Interviewer: The target is a ParB N-terminal domain-containing protein from Actinomycetes, with this sequence: MSQREFFQFLAYRWDVTKAQQIAATLPVHRFDPQPWFGWLNAVALNEEHISTVDLDRPIIAVRLREAEGNAMIIDGWHRIARAQREGVTALPIVVLSEDQEYQVRIFGGDKPGKHGS

The starting nanobody is: QVQLQESGGGLVQAGGSLRLSCAASGRTSNIILMGWFRQAPGKEREFVAAVTLRRDKTYNADSVKGRFTISRDNAKNTVSLQMNSLKPEDTAVYYCAALAARGDGILLEFYWGQGTQVTVSS

This is the structural model for those sequences.
């Protein structure tokens, strides 16, 4: 039985499991995680997981149309935290386009929640 | 490049009201969204409310829906959080936050305020 993973931030919520499926079809790049270290106070982390995550598994970022295509990380925050602790300066990343992001967005911005109320 | 300054925290009786303000300075034209998080002792920081700076669309956490209202003033680059019907469980440090687009079009930037204490007594 597969487990669905979600990421929620600032009233946005994304289907991480679906994002991972899309990301498997996309090129992997490398990036310096340092600019994201300031975000670590804004995301929920399980301290016990930070030392055990696989740094070779690509981070997933998505481009937001509301932010003129600027990227937000939705999967891999524990890997970012580990990189900060260990001084790692390059991590693998996959970036979903604005259209792909919208497909995996559950709600937020101009996309209402599935429960509608 | 963006500085956030909070004000308005304090001590209030249950059922009372407070209004928090957060003023943004610096490169404020790149801000796409501003909001509030809160952190109670021994708990993780949690989302409270946010507003988009285009179209003024607002979002509230379920725990505060109907009680808290976020609003903004473009001329002052200020967001405010009106907190009504306060409960002891609303006691926390409240942090202003902003998401900004970088000039390079690659990464979002995230900024925190220093936090302001809100204490709701029974």
């Amino acid at each position: 039985m597969s487990q669905r993973e979600f990421f929620q931030f600032l009233a946005y919520r994304w289907d991480v499991t679906k994002a991972q499926q899309i990301a498997a079809t996309l090129p992997v790049h490398r990036f310096d995680p340092q600019p994201w270290f300031g975000w670590l106070n804004a995301v929920a982390l399980n301290e016990e997981h930070i030392s055990t995550v696989d740094l070779d598994r690509p981070i997933i970022a998505v481009r937001l149309r509301e932010a003129e295509g600027n990227a937000m990380i939705i999967d891999g925050w524990h890997r970012i935290a580990r990189a900060q602790r260990e001084g790692v300066t390059a991590l693998p990343i996959v970036v979903l386009s604005e259209d792909q992001e919208y497909q995996v967005r559950i709600f937020g911005g101009d996309k209402p929640g599935k429960h509608g109320s | 490049q963006v500085q956030l300054q909070e004000s308005g925290g304090g001590l209030v009786q249950a059922g009372g009201s407070l209004r928090l303000s957060c003023a943004a300075s610096g490169r404020t034209s790149n801000i796409i969204l501003m909001g509030w998080f809160r952190q109670a002792p021994g708990k993780e920081r949690e989302f409270v409310a946010a507003v988009t700076l285009r179209r003024d669309k607002t979002y509230n956490a379920d725990s505060v829906k109907g009680r808290f209202t976020i609003s903004r003033d473009n001329a002052k680059n200020t967001v405010s959080l009106q907190m009504n019907s306060l409960k002891p469980e609303d006691t926390a440090v409240y942090y202003c936050a902003a998401l900004a687009a970088r000039g390079d079009g690659i990464l979002l930037e995230f900024y925190w305020g220093q936090g302001t204490q809100v204490t709701v007594s029974s």

Designer: All structures and mutation effects here are inferred from computer predictions of the complex, not measured.

Interviewer: Numbering sequentially along each chain, what does the binder mutation L108->W in CDR3 do?

Designer: Predicted binding is weaker. The parent's leucine nestles against target W39, L64, N70, A71 and M72, and makes a backbone-to-backbone hydrogen bond with A71. The variant cannot be placed reliably, but tryptophan may be too bulky for this largely hydrophobic pocket.

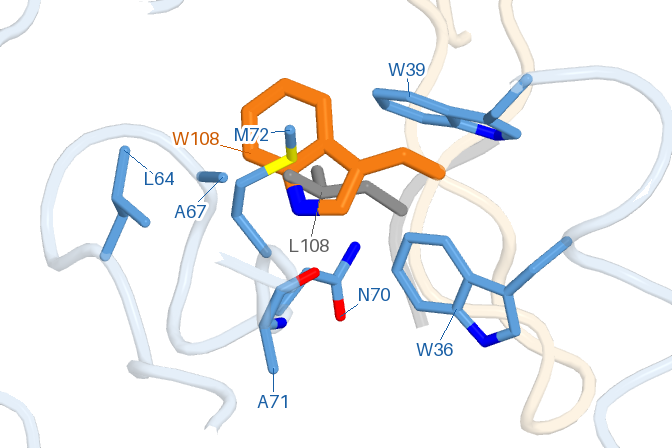
L108->W is shown with target W39, L64, N70, A71 and M72, the old side chain in gray, the new in orange and the target's residues in blue. Only one of the repeated predictions is pictured each time, with dashes for its possible hydrogen bonds; only those that persist from model to model count as bonds in the text.

Interviewer: And a smaller aromatic, L108->Y?

Designer: Predicted affinity decreases, again without a dependable binding arrangement. Leucine's compact, branched shape probably suits the space between target W39 and M72 better than a flat ring.

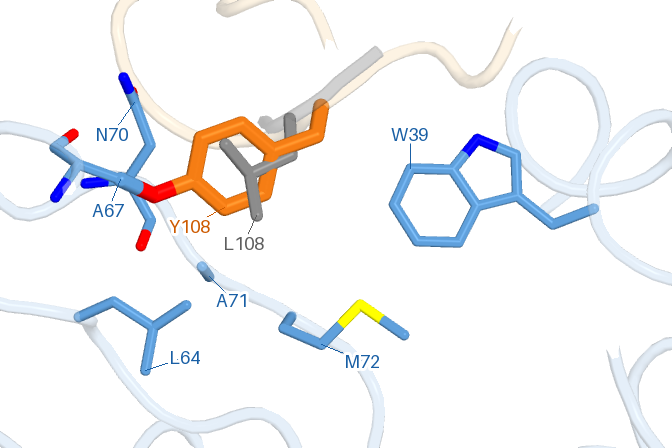
L108->Y is drawn among target W39, L64, N70 and M72.

Interviewer: What about L99->Y, also in CDR3?

Designer: It weakens predicted binding. Binder L99 rests against the aromatic rings of target F9 and W39. Tyrosine's contacts are too uncertain to describe, though its extra size could crowd those rings.

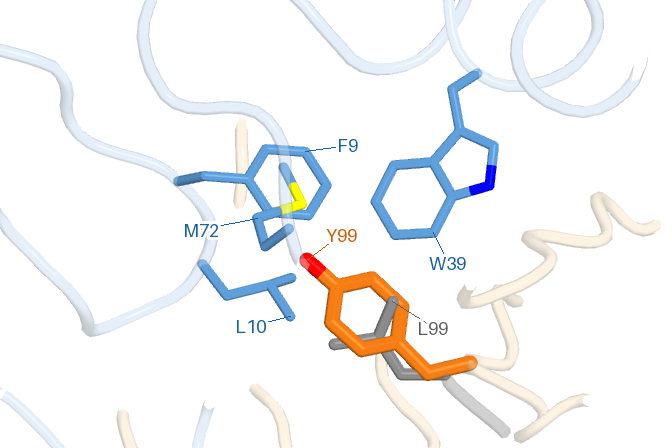
L99->Y appears beside target F9, L10, W39 and M72.

Interviewer: How does R102->Y fare in the same loop?

Designer: Predicted affinity falls, and the docking becomes uncertain. Binder R102 hydrogen-bonds to target N70 through its backbone, which tyrosine could also do, so that contact doesn't explain the loss.

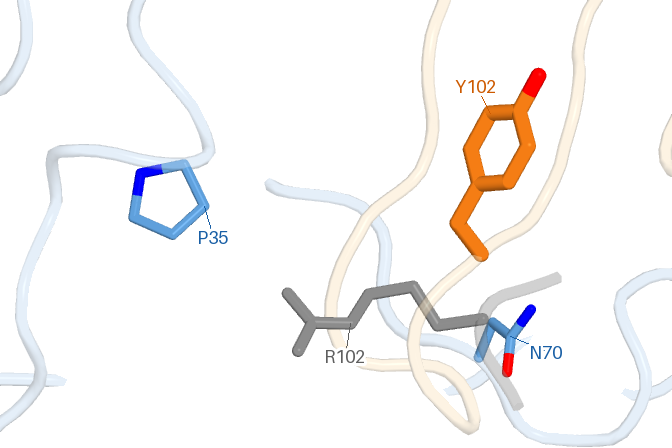
R102->Y is shown near target P35 and N70.

Interviewer: What happens with F110->D, near the end of CDR3?

Designer: The variant is predicted to bind more weakly, with no settled position on the target. The parent's phenylalanine covers target F9, W39 and A42. A short, charged aspartate would probably give up that hydrophobic packing and be costly to bury.

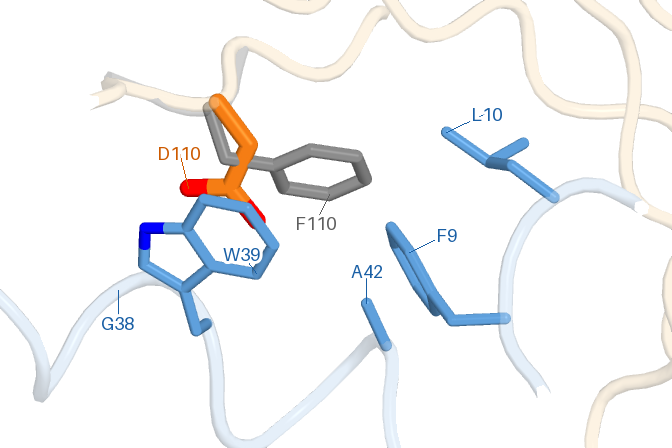
F110->D, with the variant laid onto the parent's pose, is shown by target F9, W39 and A42.

Interviewer: And I106->S, in CDR3?

Designer: Predicted binding is about the same, so the parent stays. Serine keeps isoleucine's main-chain hydrogen bond with target A71. Backbone bonds appear from binder S106 to target N70 and from binder G105 to target R63, while binder L99 loses touch with target F9. The isoleucine side chain seems dispensable.

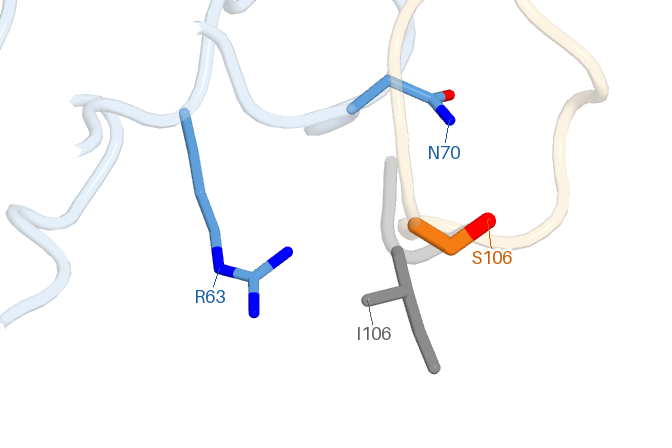
I106->S is drawn with target R63 and N70.

Interviewer: What about threonine there, I106->T?

Designer: Predicted affinity increases, and this variant becomes the parent. The backbone bond with target A71 persists, and binder L99 again loses target F9, so the contacts don't account for the gain. Threonine is polar like serine but beta-branched like isoleucine, a combination that may favor an extended backbone beside the target's strand.

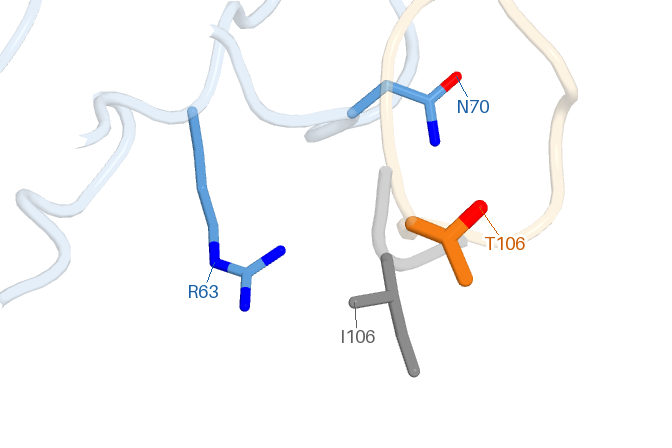
I106->T is drawn with target R63 and N70.

Interviewer: With T106 in place, what do L99->F and G105->S do together in CDR3?

Designer: They lower predicted affinity. In the parent, binder L99 touches target W39, and the backbone of binder G105 bonds to target R63. The variant has no trustworthy placement. The ring might crowd the interface or serine might restrict the loop, but this pair cannot separate those possibilities.

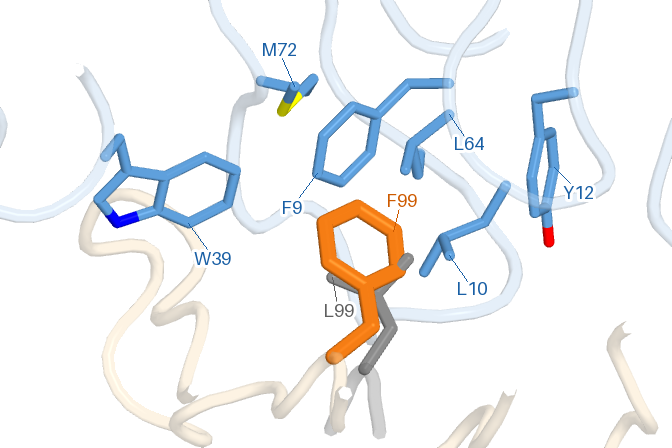
L99->F is shown among target F9, Y12, W39 and M72.

Interviewer: What comes of L107->Q in CDR3?

Designer: Predicted binding is stronger, and Q107 is carried forward. Leucine simply lies against target W36. Glutamine keeps that packing, hydrogen-bonds to the backbone of target P35, and uses its own backbone to bond to target N70. Elsewhere, binder R45 bonds to the backbone of target N41, and binder L99 reaches target Y12. The site seems to suit a side chain that can both lean on a ring and offer a polar tip.

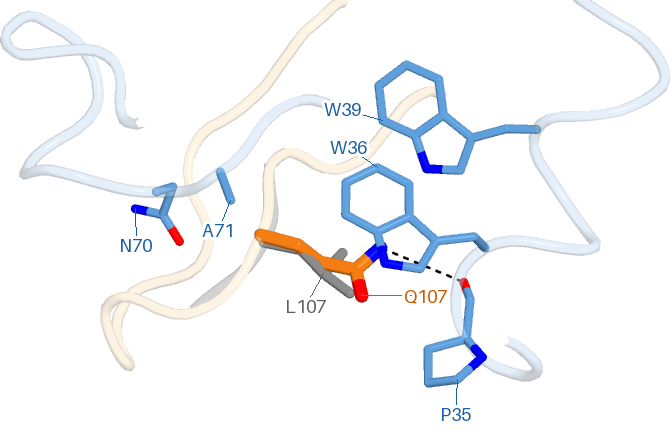
L107->Q appears with target P35, W36 and N70.

Interviewer: And L99->F alone, on this parent?

Designer: Predicted affinity drops sharply. Binder L99 now sits among target F9, L10, Y12 and W39, whereas the phenylalanine variant cannot be positioned with confidence. Since tyrosine also loses here, I infer that this cluster has room for leucine but not for another ring.

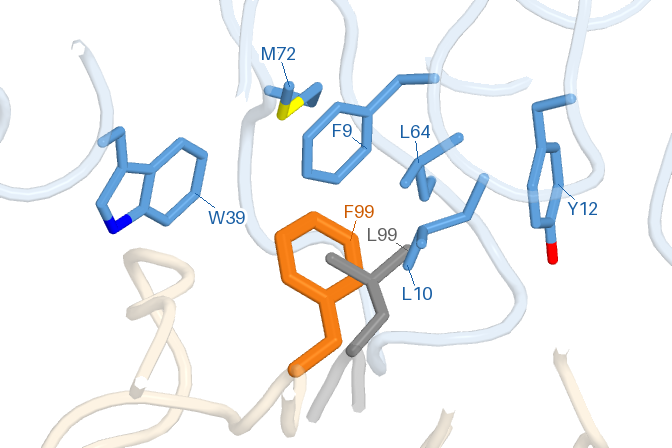
L99->F is drawn beside target F9, L10, Y12 and W39.

Interviewer: Over in CDR2, what does L53->W do?

Designer: Predicted binding is weaker. Neither side chain makes lasting contact with the target. Binder Q107 gains a hydrogen bond to target W36, and binder L99 loses target Y12. Any effect is probably indirect, and these contacts don't clearly explain it.

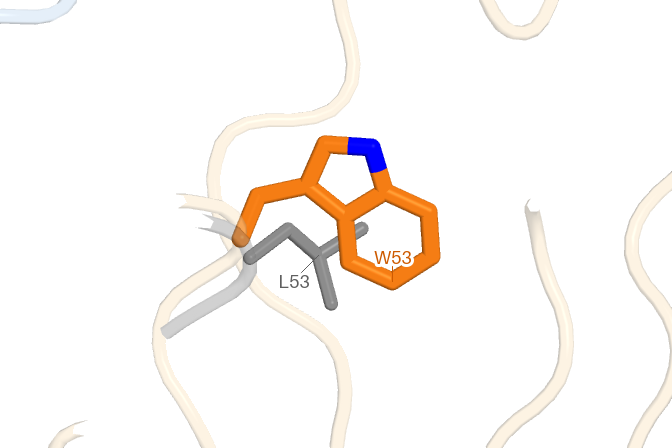
L53->W is shown with no target residue close enough to draw.

Interviewer: What about L33->V in CDR1 with T52->D in CDR2?

Designer: Predicted binding is much stronger, and both mutations enter the parent. Binder L33 touches target L10 and Y12, while the shorter valine touches L10 and A11. Binder residue 52 only grazes target G109, before and after.

Around them, binder A50 gains contact with target L10, binder R54 bonds to the backbone of target E66, and binder R55 settles against target G109. Binder R45 loses its bond to target N41. Valine may let the surfaces sit closer, or aspartate may orient the neighboring arginines, but neither mutation is tested alone, so the credit belongs to the pair.

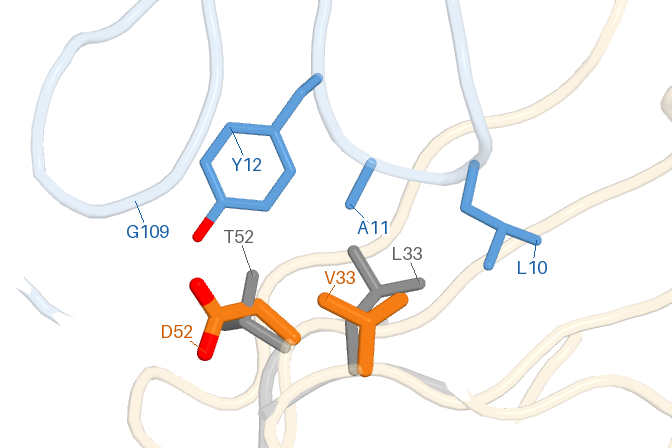
L33->V and T52->D are shown with target L10, A11, Y12 and G109.

Interviewer: How do G103->S and L108->Y fare together in CDR3?

Designer: There is a large decrease in predicted affinity. Binder G103 brushes target E68, and serine has no consistent contact. Tyrosine retains leucine's packing on target W39, N70 and M72 and its backbone bond with A71, and adds packing on L64, A67 and A71. Touching more residues need not mean fitting better. The earlier loss with L108->Y alone makes it a suspect, though serine could contribute.

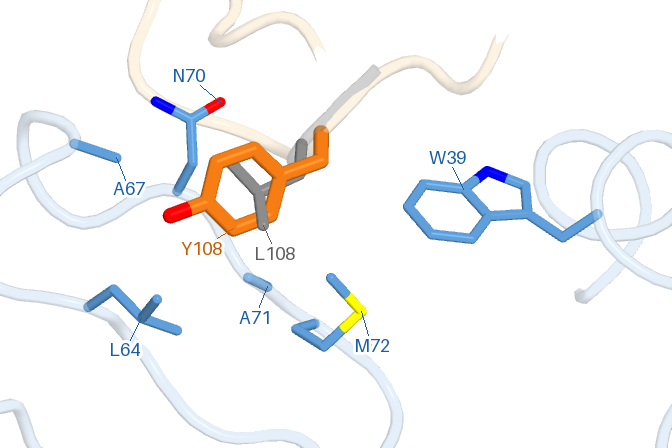
L108->Y is drawn among target W39, L64, A67, N70, A71 and M72.

Interviewer: And A101->S, in that loop too?

Designer: Predicted affinity is essentially unchanged, and the parent keeps alanine. Both residues rest on target A67, and serine adds hydrogen bonds to target E68 and N70. Those bonds may merely replace ones the polar groups would make with water.

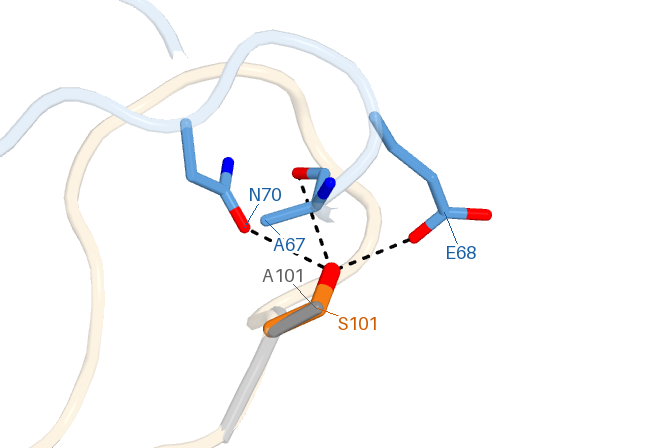
A101->S appears beside target A67, E68 and N70.

Interviewer: What about K57->W in CDR2 with L108->W?

Designer: The variant is predicted to bind far more weakly. Binder K57 only skims target P112 and G113, while W57 lies along the target loop from G109 to P112. Binder W108 spreads onto target W36, L64 and A67 and still bonds to the backbone of A71, but leucine's backbone-to-backbone pairing is gone.

Binder T106 also loses its bond with target A71, binder G105 its bond to target R63, and binder F37 its contact with target F9. New contacts from binder E44 to target L45 and binder F110 to target L10 apparently don't compensate. W108 may pry CDR3 off the target's strand, although W57's share is unknown.

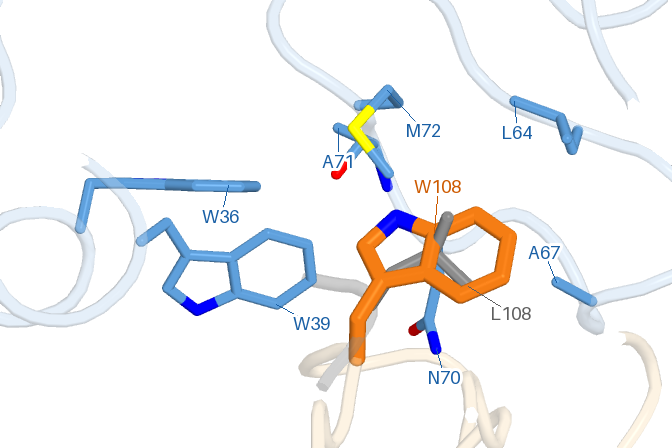
L108->W is shown with target W36, W39, L64, A67 and A71.

Interviewer: And A50->I in CDR2 with L108->W?

Designer: Predicted binding is much weaker, and no reliable arrangement emerges. In the parent, binder A50 fits against target L10 and A11, and binder L108 against target W39, N70 and M72. Both mutations add bulk at packed sites. Tryptophan already loses on its own in the starting design, so isoleucine's effect remains open.

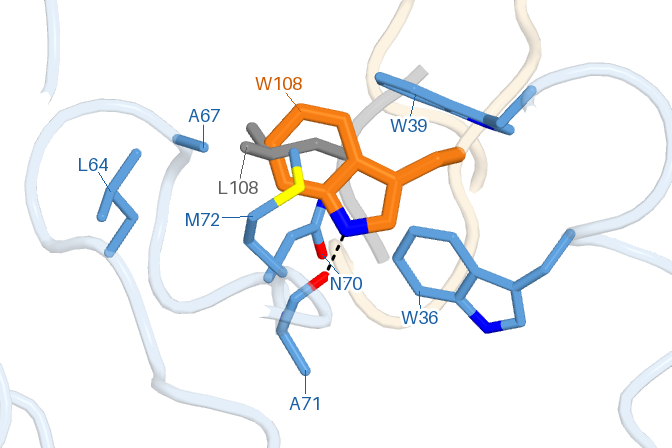
L108->W is drawn among target W39, L64, N70 and M72.

Interviewer: Which design is best overall?

Designer: The one carrying L33->V, T52->D, I106->T and L107->Q. Its predicted binding is much stronger than the starting design's, and its interface is modelled with confidence. Its sequence is: QVQLQESGGGLVQAGGSLRLSCAASGRTSNIIVMGWFRQAPGKEREFVAAVDLRRDKTYNADSVKGRFTISRDNAKNTVSLQMNSLKPEDTAVYYCAALAARGDGTQLEFYWGQGTQVTVSS

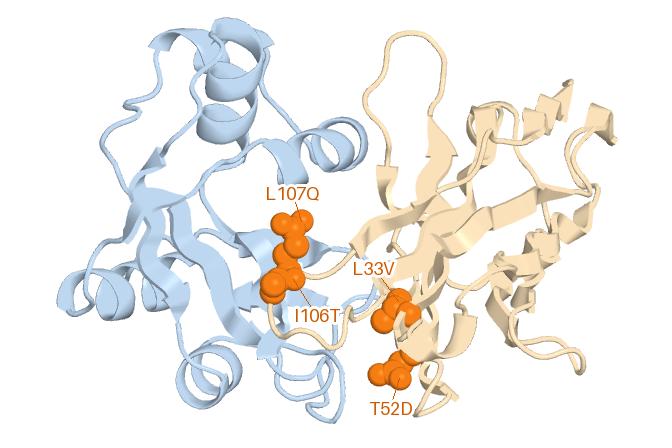
The whole final complex is shown with the target in pale blue, the binder in pale orange and side chains that differ from the start as orange spheres.

Interviewer: What does this target want from a binder?

Designer: The predictions favor a close hydrophobic fit around target F9 and W39. That means leucine at binder 99 and 108, and phenylalanine at binder 110. Beside this core, CDR3 holds the target through backbone hydrogen bonds, from binder T106 and L108 to target A71, from R102 to target N70, and from G105 to target R63. Threonine is preferred at binder 106, and glutamine at 107, where it both packs and hydrogen-bonds with target W36 in the final model.

Target L10 and A11 form another patch, covered by the small binder residues V33 and A50 and flanked by the aromatic F37, F47 and Y59. V33 is favored together with D52, with binder R54 reaching target E66 and binder R55 lying on target G109 and D110. Binder W112 rests on target N41 and A42, though it is never varied.

The predictions argue against aromatic rings at binder 99 and 108, aspartate at 110, tyrosine at 102 and tryptophan at 53. Extra contacts alone are a poor guide, and the favored designs keep the core snug and the CDR3 backbone bonds intact.